An arginine stands out on one helix of the target, a cyanobacterial phycobilisome protein: it offers both a charged tip for a salt bridge and a long stem for packing. The starting design, a 63-residue minibinder, uses both.

Target sequence: MTAQLSDYIKELITKARIVSFANWQDSYPPEIIQYFQAADDHRRYLTDDDLHQIKACSPDTEPLINTAKFLRDNASDIVSEARETLLAQYPDITKPGGSLYPPPRAEACWRDFWHFLRCITYGIAGSSTEFTSAEGLHYMNLLYKEMQVPIPAMVSGLEEIKAASLKRLSEPDTIAPYFDHLINQLKKFS

Starting binder sequence: FKIDPDSPEMKEWYKEVRSKLSDGQREKFTEAVKEAIEQDVYAFPIYDDNGEPLFKVYFFFFQ

Computed backbone of the complex, before any changes:
């Protein structure tokens, strides 16, 4: 099965990286950027140790760092809420004939939601809405086309992740732009 | 975050697909699903004995 993936699709998978920290060199020393880079390389949320180091370097952004920690700690609940709301909007999407059928494809979608939030928490912790890779998003768009990913459903899901996240926060207007950045990028997919 | 092979929806789908396959096809299917989970690979077709796709499972991908 997996040995039958085309070399083209394997290349797209490798190159479709959502995040880039290339624009952050004027804001952070290399050792702090490396905490973000290591987290993304391992496809994990920032740890308490990562957040501590970022805060020590940039103490004035502690409220954003605390928000990133909070969203990380509630990520499963946020994604579950977004999934439930999406399925209420699209009740047949995971059923036979739906664009998120069969079940492994639906599970991959929920995993993508969790990773969308992960990438957004990097932007929040880094105090920058400029956390995405134009090149990586280009390859992600190509991969989504190849896999026939239902872009409107993914955009709706990310909007529900935004709604579920912001309702849990005391200062949602401060945080909304980080979600909006990635939402606007996904809206450009064709 | 890992694909959950034990979710009720996954178990039901897995059982249904296997019920429609020959013994040889079931073995190939089981091995393909195991390999996809172990390698965190997000798309795989399953082929019949003639090399024709029986179906494709498309995972989205996470980088």
């Amino acid at each position: 099965m997996t040995a039958q993936l085309s070399d083209y699709i394997k290349e797209l998978i490798t190159k479709a990286r959502i995040v880039s920290f290339a624009n952050w060199q004027d804001s952070y020393p290399p050792e702090i950027i490396q905490y973000f880079q290591a987290a993304d390389d391992h496809r994990r949320y920032l740890t308490d140790d990562d957040l501590h180091q970022i805060k020590a370097c940039s103490p004035d952004t502690e409220p954003l760092i605390n928000t990133a920690k909070f969203l990380r700690d509630n990520a499963s609940d946020i994604v579950s809420e977004a999934r439930e709301t999406l399925l209420a909007q699209y009740p047949d999407i995971t059923k036979p004939g739906g664009s998120l059928y069969p079940p492994p494809r639906a599970e991959a979608c929920w995993r993508d939601f969790w990773h969308f939030l992960r990438c957004i928490t990097y932007g929040i912790a880094g105090s920058s809405t400029e956390f995405t890779s134009a090149e990586g998003l280009h390859y992600m768009n190509l991969l989504y086309k190849e896999m026939q990913v239902p872009i409107p459903a993914m955009v709706s899901g990310l909007e529900e992740i935004k709604a579920a996240s912001l309702k849990r926060l005391s200062e949602p207007d401060t945080i909304a732009p980080y979600f909006d950045h990635l939402i606007n990028q996904l809206k450009k997919f064709s | 975050f890992k694909i959950d092979p034990d979710s009720p929806e996954m178990k039901e789908w897995y059982k249904e697909v296997r019920s429609k396959l020959s013994d040889g096809q079931r073995e190939k299917f089981t091995e393909a699903v195991k390999e996809a989970i172990e390698q965190d690979v997000y798309a795989f077709p399953i082929y019949d004995d003639n090399g024709e796709p029986l179906f494709k499972v498309y995972f989205f991908f996470f980088q």

All structures here are predicted, and changes in binding are judged by computation rather than by experiment.

That arginine, target Arg111, pairs with binder Asp40 and lies against binder Phe1. Nearby, the binder's first helix covers target Pro102, Pro103 and Pro104, while its phenylalanine-rich tail extends toward target Ile13, Asp112 and His115. Each design is made from, and compared with, the baseline, meaning the best design so far.

## Design 1: p.Ala36Ser/p.Ala43Met

Binder Ala36, in the second helix, has no stable target contact, and Ala43, in the first strand, only grazes target Leu5 and Met147. The swaps are predicted to be tolerated, and the baseline stays. Ser36 remains off the interface and Met43 just reaches Leu5, so the added bulk appears to find little use.

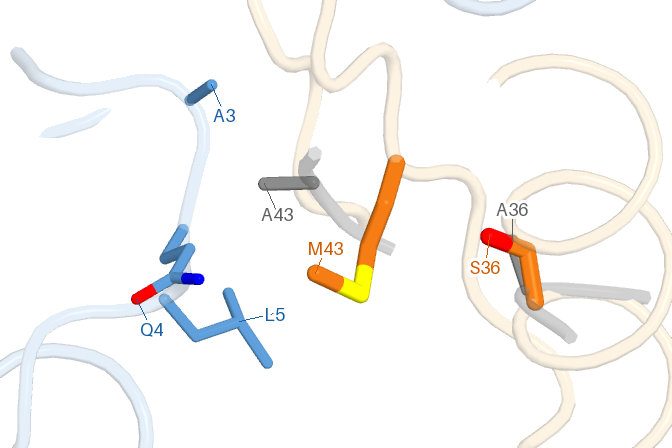
The p.Ala36Ser/p.Ala43Met swaps with target Ala3, Gln4 and Leu5, the old binder laid onto the new pose, with old side chains gray, new ones orange and target residues blue. Each close-up shows one of several predicted models, with close polar atoms joined by dashes; the text follows the consensus of the predictions, so the two can differ.

## Design 2: p.Ala43Val/p.Phe61Gln

Binder Ala43 sits at the fringe of target Leu5 and Met147, while Phe61, in the tail, rests on target Ile13. The design ranks about level with the baseline and is not kept. Val43 makes no lasting contact, and Gln61 lies against target Arg43 and Arg111. These polar neighbours may suit an amide well enough to offset the lost ring.

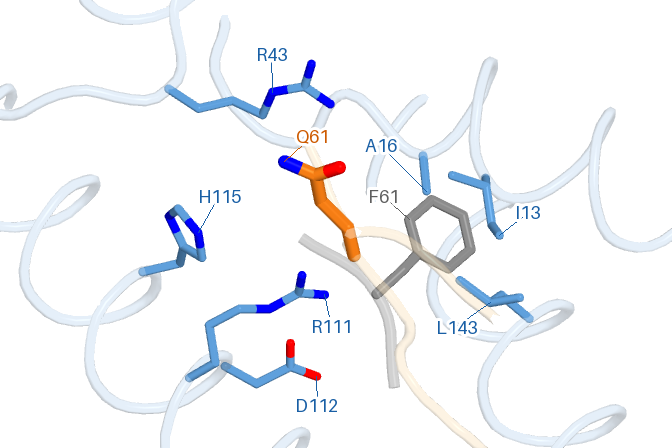
The p.Phe61Gln swap with target Ile13, Arg43 and Arg111.

## Design 3: p.Phe1Tyr/p.Phe60Lys

Binder Phe1 touches target Trp110, Arg111 and Trp114, and binder Phe60 occupies a pocket of target Leu100, Arg105, Cys109, Asp112, Val149 and Met154. By the score the design is comparable, leaving the baseline unchanged. Tyr1 keeps the same partners, but Lys60 moves out to target Ile13, close to the like charge of target Arg43. Binder Phe61 shifts onto target Cys109, Asp112 and Tyr144, which suggests that a neighbouring ring can stand in for the missing one.

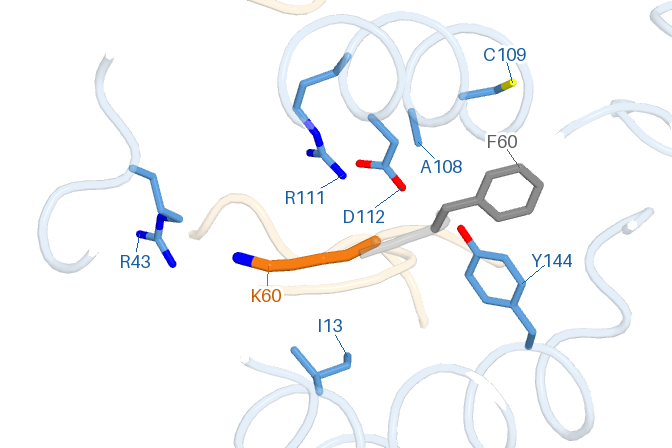
The p.Phe60Lys swap with target Ile13, Arg43, Cys109 and Asp112.

## Design 4: p.Tyr58Gln

In the binder's second strand, Tyr58 leans on target Arg105 and Met147. Its replacement is expected neither to help nor to hurt, and is not retained. Gln58 cannot be placed reliably, so contacts offer no explanation.

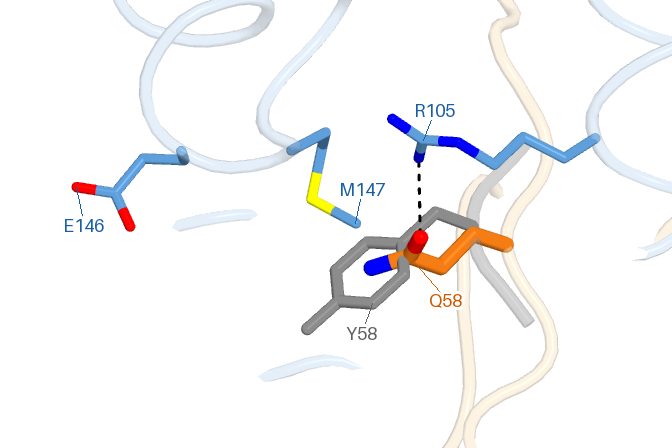
The p.Tyr58Gln swap with target Arg105, Glu146 and Met147.

## Design 5: p.Phe60Met

A flexible, nonpolar side chain replaces binder Phe60, the ring enclosed by target Cys109, Val149 and their neighbours. The ranking hardly moves, and the baseline holds. The modelled arrangement is too uncertain to say whether Met60 fills the same pocket.

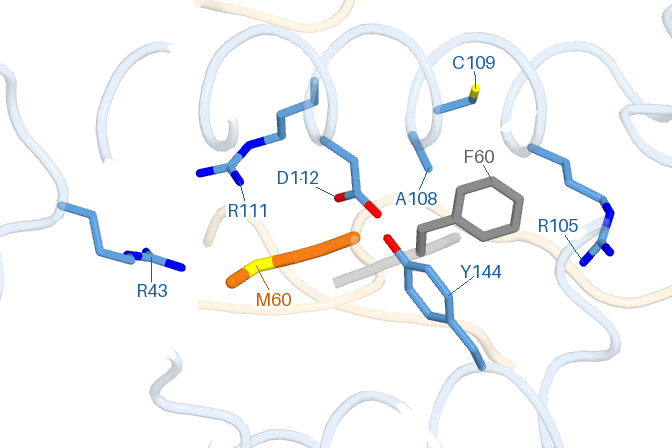
The p.Phe60Met swap with target Arg105, Cys109, Asp112 and Tyr144.

## Design 6: p.Glu9Pro/p.Pro45Asn

Binder Glu9, in the first helix, contacts target Pro103, and binder Pro45, in the first strand, brushes target Met1. This design ranks higher and becomes the baseline. Pro9 stays against Pro103, Asn45 lightly meets target Met1 and Ala3, and binder Phe44 gains packing with Ala3. Removing a strand proline frees a backbone NH for hydrogen bonding, while proline near the start of a helix can stiffen it. Either effect could contribute.

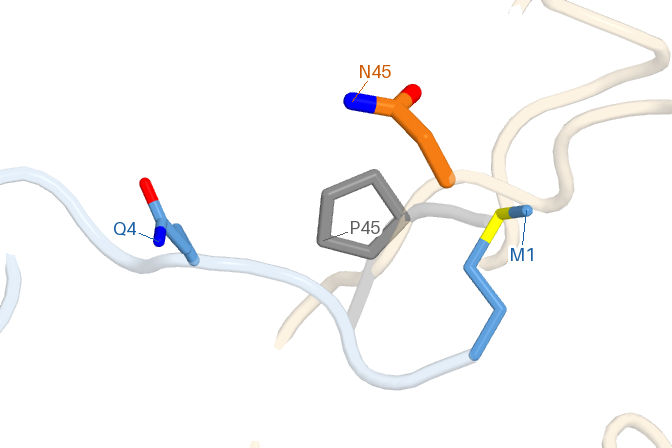
The p.Pro45Asn swap with target Met1 and Gln4.

## Design 7: p.Pro9Glu/p.Tyr42Asp

Binder Pro9, beside target Pro103, reverts to glutamate, and binder Tyr42, a loop residue covering target Leu5 and Ile13, becomes aspartate. Together the swaps are predicted to be damaging, and both are dropped. Neither new residue has a dependable modelled position. A carboxylate plausibly suits that nonpolar patch poorly, but losing Pro9 may also matter.

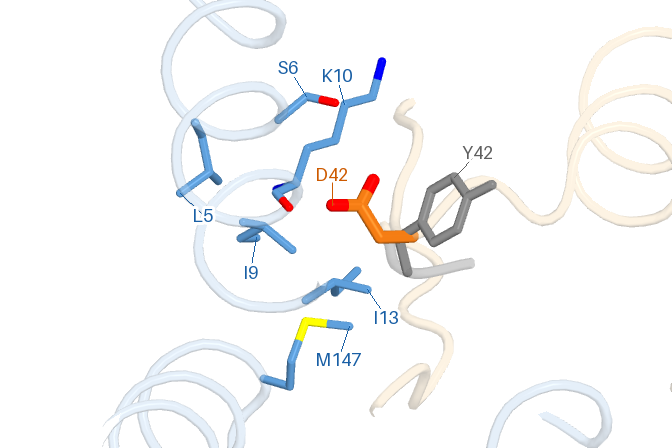
The p.Tyr42Asp swap with target Leu5, Ile9 and Ile13.

## Design 8: p.Tyr42Val

Here binder Tyr42 changes alone, trading its ring over target Leu5 and Ile13 for a small, branched side chain. The result is about equal by the score and is not carried forward. Val42 retains only Ile13, suggesting that a modest hydrophobic contact suffices.

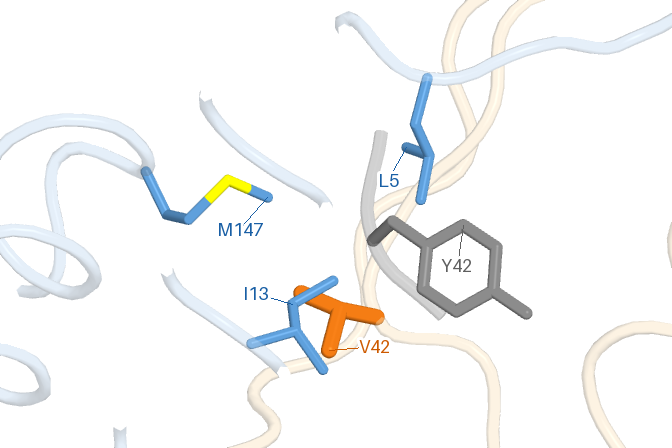
The p.Tyr42Val swap with target Leu5, Ile13 and Met147.

## Design 9: p.Ala43Asp/p.Gln63Ile

Binder Ala43 skims target Leu5 and Met147. The binder's terminal Gln63 touches target Ile13, Ala16 and Arg17, with a backbone hydrogen bond to Ala16. The pair is predicted to be tolerated, with no change of baseline. Asp43 grazes target Ser6 and Ile9, and Ile63 moves to target Arg43, so the tail's end seems able to settle in different places.

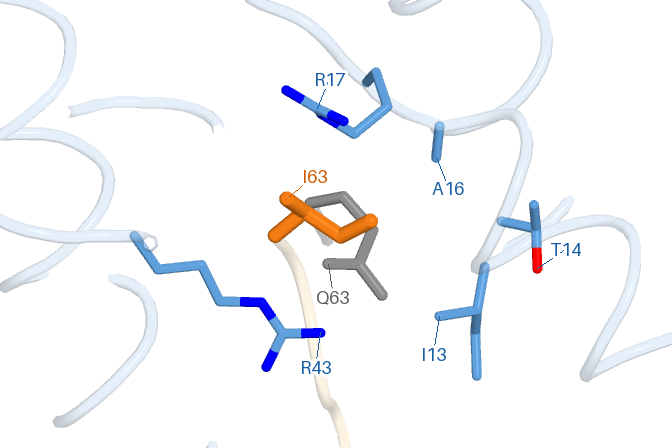
The p.Gln63Ile swap with target Ala16, Arg17 and Arg43.

## Design 10: p.Gln25Lys

Gln25, in the binder's second helix, has no persistent contact with the target. The swap is expected to help and joins the baseline. Lys25 only just reaches target Met1, while binder Tyr42 gains target Met147 and some other packing is lost. These small shifts do not clearly explain the gain.

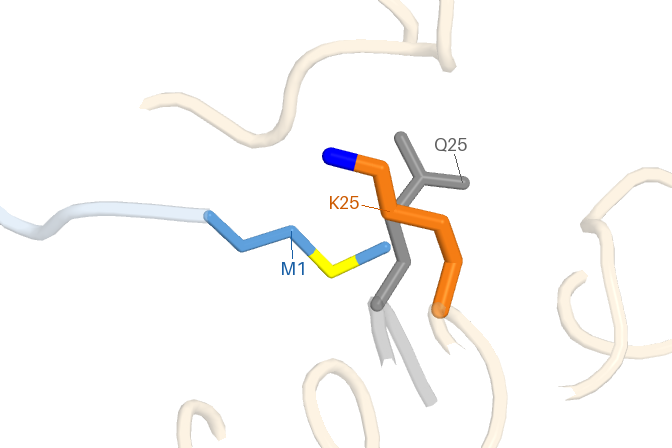
The p.Gln25Lys swap with target Met1.

## Design 11: p.Phe1Gln

An amide replaces the ring of binder Phe1, which lies against target Trp110, Arg111 and Trp114. The design is inferior by the score and is set aside. Gln1 packs against and hydrogen-bonds to Trp114 but loses the other partners, and binder Phe29 and Phe44 lose contact with target Met1 and Ala3, respectively. In this background, the hydrogen bond apparently does not repay the lost packing.

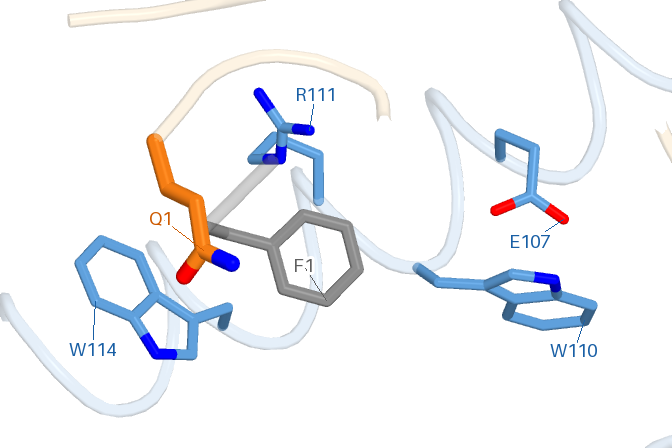
The p.Phe1Gln swap with target Trp110, Arg111 and Trp114.

## Design 12: p.Met10Ile/p.Tyr42Leu

Binder Met10 covers target Pro103 and Pro104, and binder Tyr42 spans target Leu5, Ile13 and Met147. The design ranks alongside the baseline, which remains in place. Ile10 keeps the prolines and adds target Glu107, while Leu42 holds Ile13 and Met147. Both sites seem to accept other nonpolar shapes.

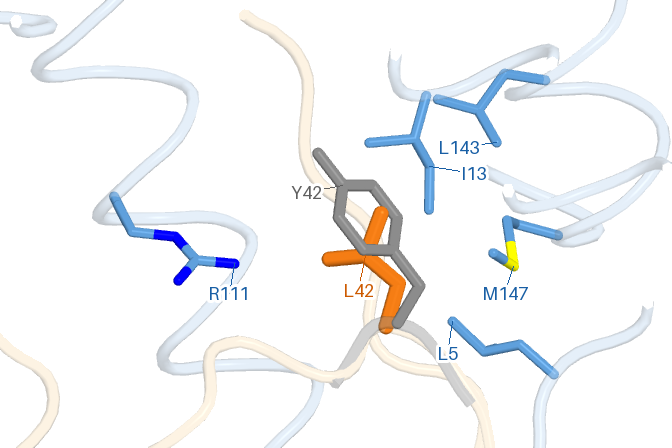
The p.Tyr42Leu swap with target Leu5, Ile13 and Met147.

## Design 13: p.Met10Val/p.Val33Met

Binder Met10, on target Pro103 and Pro104, is shortened, and binder Val33, at the edge of Pro104, is lengthened. The combination is expected to hurt and is discarded. The new residues keep those contacts, but binder Phe1 loses target Trp110, and binder Tyr42 loses target Leu5 and Ile13. Altered packing of the binder's helices may disturb distant contacts, though neither swap can be singled out.

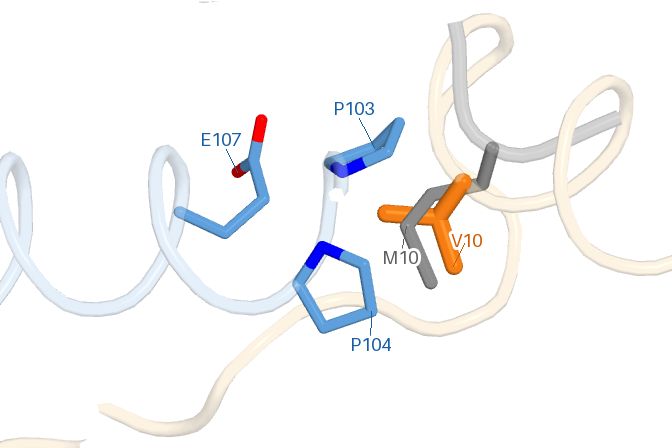
The p.Met10Val swap with target Pro103, Pro104 and Glu107.

## Design 14: p.Phe59Leu/p.Phe60Lys

Binder Phe59 rests on target Pro104 and Ala108, and binder Phe60 fills the pocket around target Cys109, Asp112 and Val149. The design ranks far higher, and both swaps enter the baseline. Leu59 keeps Pro104 and hydrogen-bonds through its backbone to target Arg111. Lys60 lies outside the pocket, lightly touching target Ile13, Leu143 and Met147. Binder Met10, Phe44 and Asn45 gain contacts with target Glu107, Pro104 and Ala3, respectively.

A less bulky tail may let the whole binder seat better. Because Lys60 brings no gain alongside Tyr1 in design 3, the benefit could stem from Leu59, the pairing or the changed background.

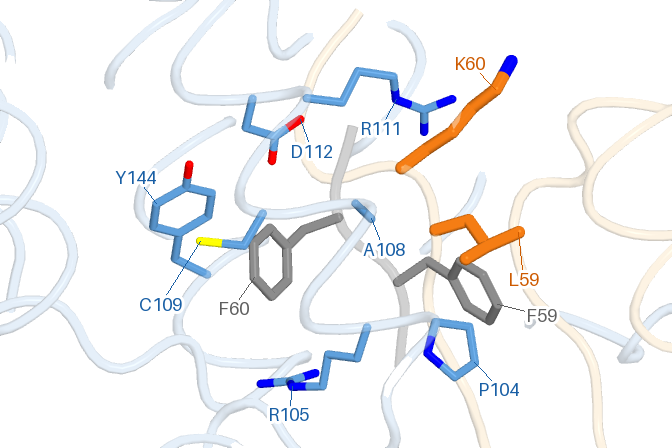
The p.Phe59Leu/p.Phe60Lys swaps with target Pro104, Ala108, Arg111 and Asp112.

## Design 15: p.Tyr42Val/p.Phe44Leu

Binder Tyr42 contacts target Leu5 and Ile13, and binder Phe44 sits against target Pro104. Removing both rings is predicted to be tolerated, and the baseline is unchanged. Val42 preserves its predecessor's contacts, whereas Leu44 merely brushes target Met1. Gains elsewhere, including a hydrogen bond from binder Gln63 to target Arg17, may balance the lost packing.

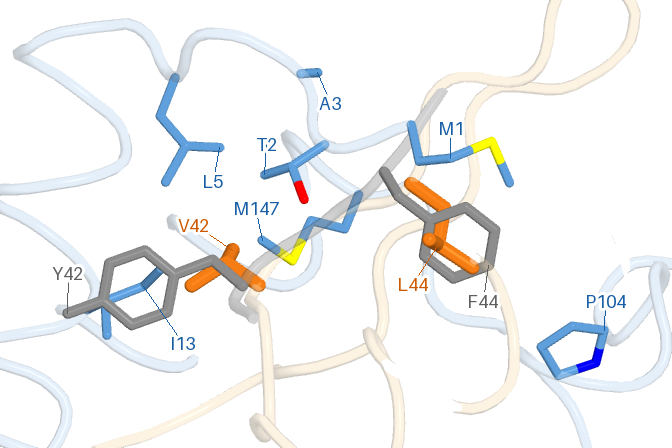
The p.Tyr42Val/p.Phe44Leu swaps with target Met1, Leu5, Ile13 and Pro104.

## Design 16: p.Phe1Gln/p.Tyr42Val

Binder Phe1 still meets target Trp110, Arg111 and Trp114, and binder Tyr42 still covers target Leu5 and Ile13. The pair is predicted to be advantageous and is adopted. Gln1 keeps only Trp114, while Val42 holds Leu5 and Ile13. Hydrogen bonds appear from binder Ser7 to target Glu107 and from binder Gln63 to target Arg17, and may outweigh the lost packing. On earlier baselines Gln1 alone ranks lower and Val42 alone ranks level, so their effect probably depends on each other or on the intervening swaps.

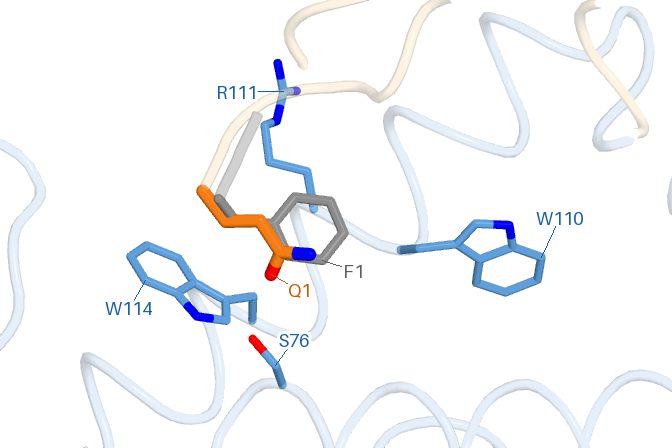
The p.Phe1Gln swap with target Ser76, Trp110, Arg111 and Trp114.

## What the predictions favor

Design 16 is the best overall, ranking far higher than the start with a confidently predicted interface. It carries p.Phe1Gln/p.Glu9Pro/p.Gln25Lys/p.Tyr42Val/p.Pro45Asn/p.Phe59Leu/p.Phe60Lys.

Final binder sequence: QKIDPDSPPMKEWYKEVRSKLSDGKREKFTEAVKEAIEQDVVAFNIYDDNGEPLFKVYLKFFQ

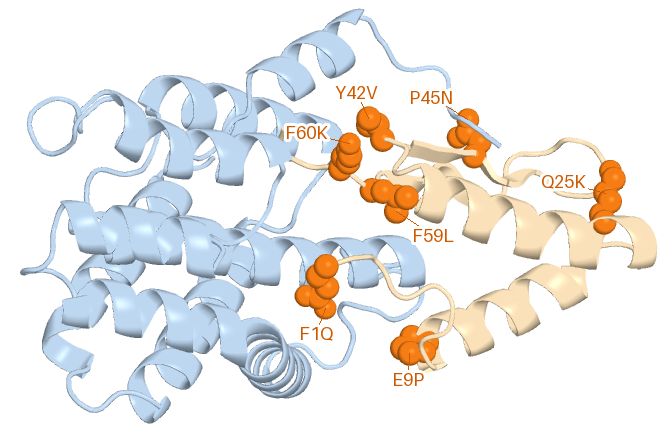
The final complex, with the target pale blue, the binder pale orange and side chains that differ from the start as orange spheres.

The predictions favor nonpolar cover for the target's Pro102 to Pro104 stretch, supplied by binder Met10, Trp13, Phe44, Val57 and Leu59. Target Arg111 takes a carboxylate from binder Asp40 and a backbone hydrogen bond from Leu59. The target's Met1 and Ala3 pair with the backbone of binder Asn45 and Ala43, which argues for a proline-free strand. Target Leu5 and Ile13 suit a hydrophobic residue at binder position 42, where valine is enough.

In the binder's tail, the favored pattern is leucine and lysine at 59 and 60, followed by aromatic rings. Phe61 meets target Tyr144, Met147 and Val149, and Phe62 lies among target Ile18, Asp112, His115 and Met140. Polar binder residues add hydrogen bonds at the edges, Ser7 to target Glu107 and Gln63 to target Arg17. Several of these roles, including those of Trp13, Asp40 and Phe62, rest on modelled contacts alone, since no swap tests them.

The predictions discourage binder Asp42 together with Glu9, and Val10 together with Met33. They also caution against judging a swap outside its context: glutamine at binder position 1 is disfavored alone on an earlier baseline, yet favored alongside Val42 and the remodelled tail.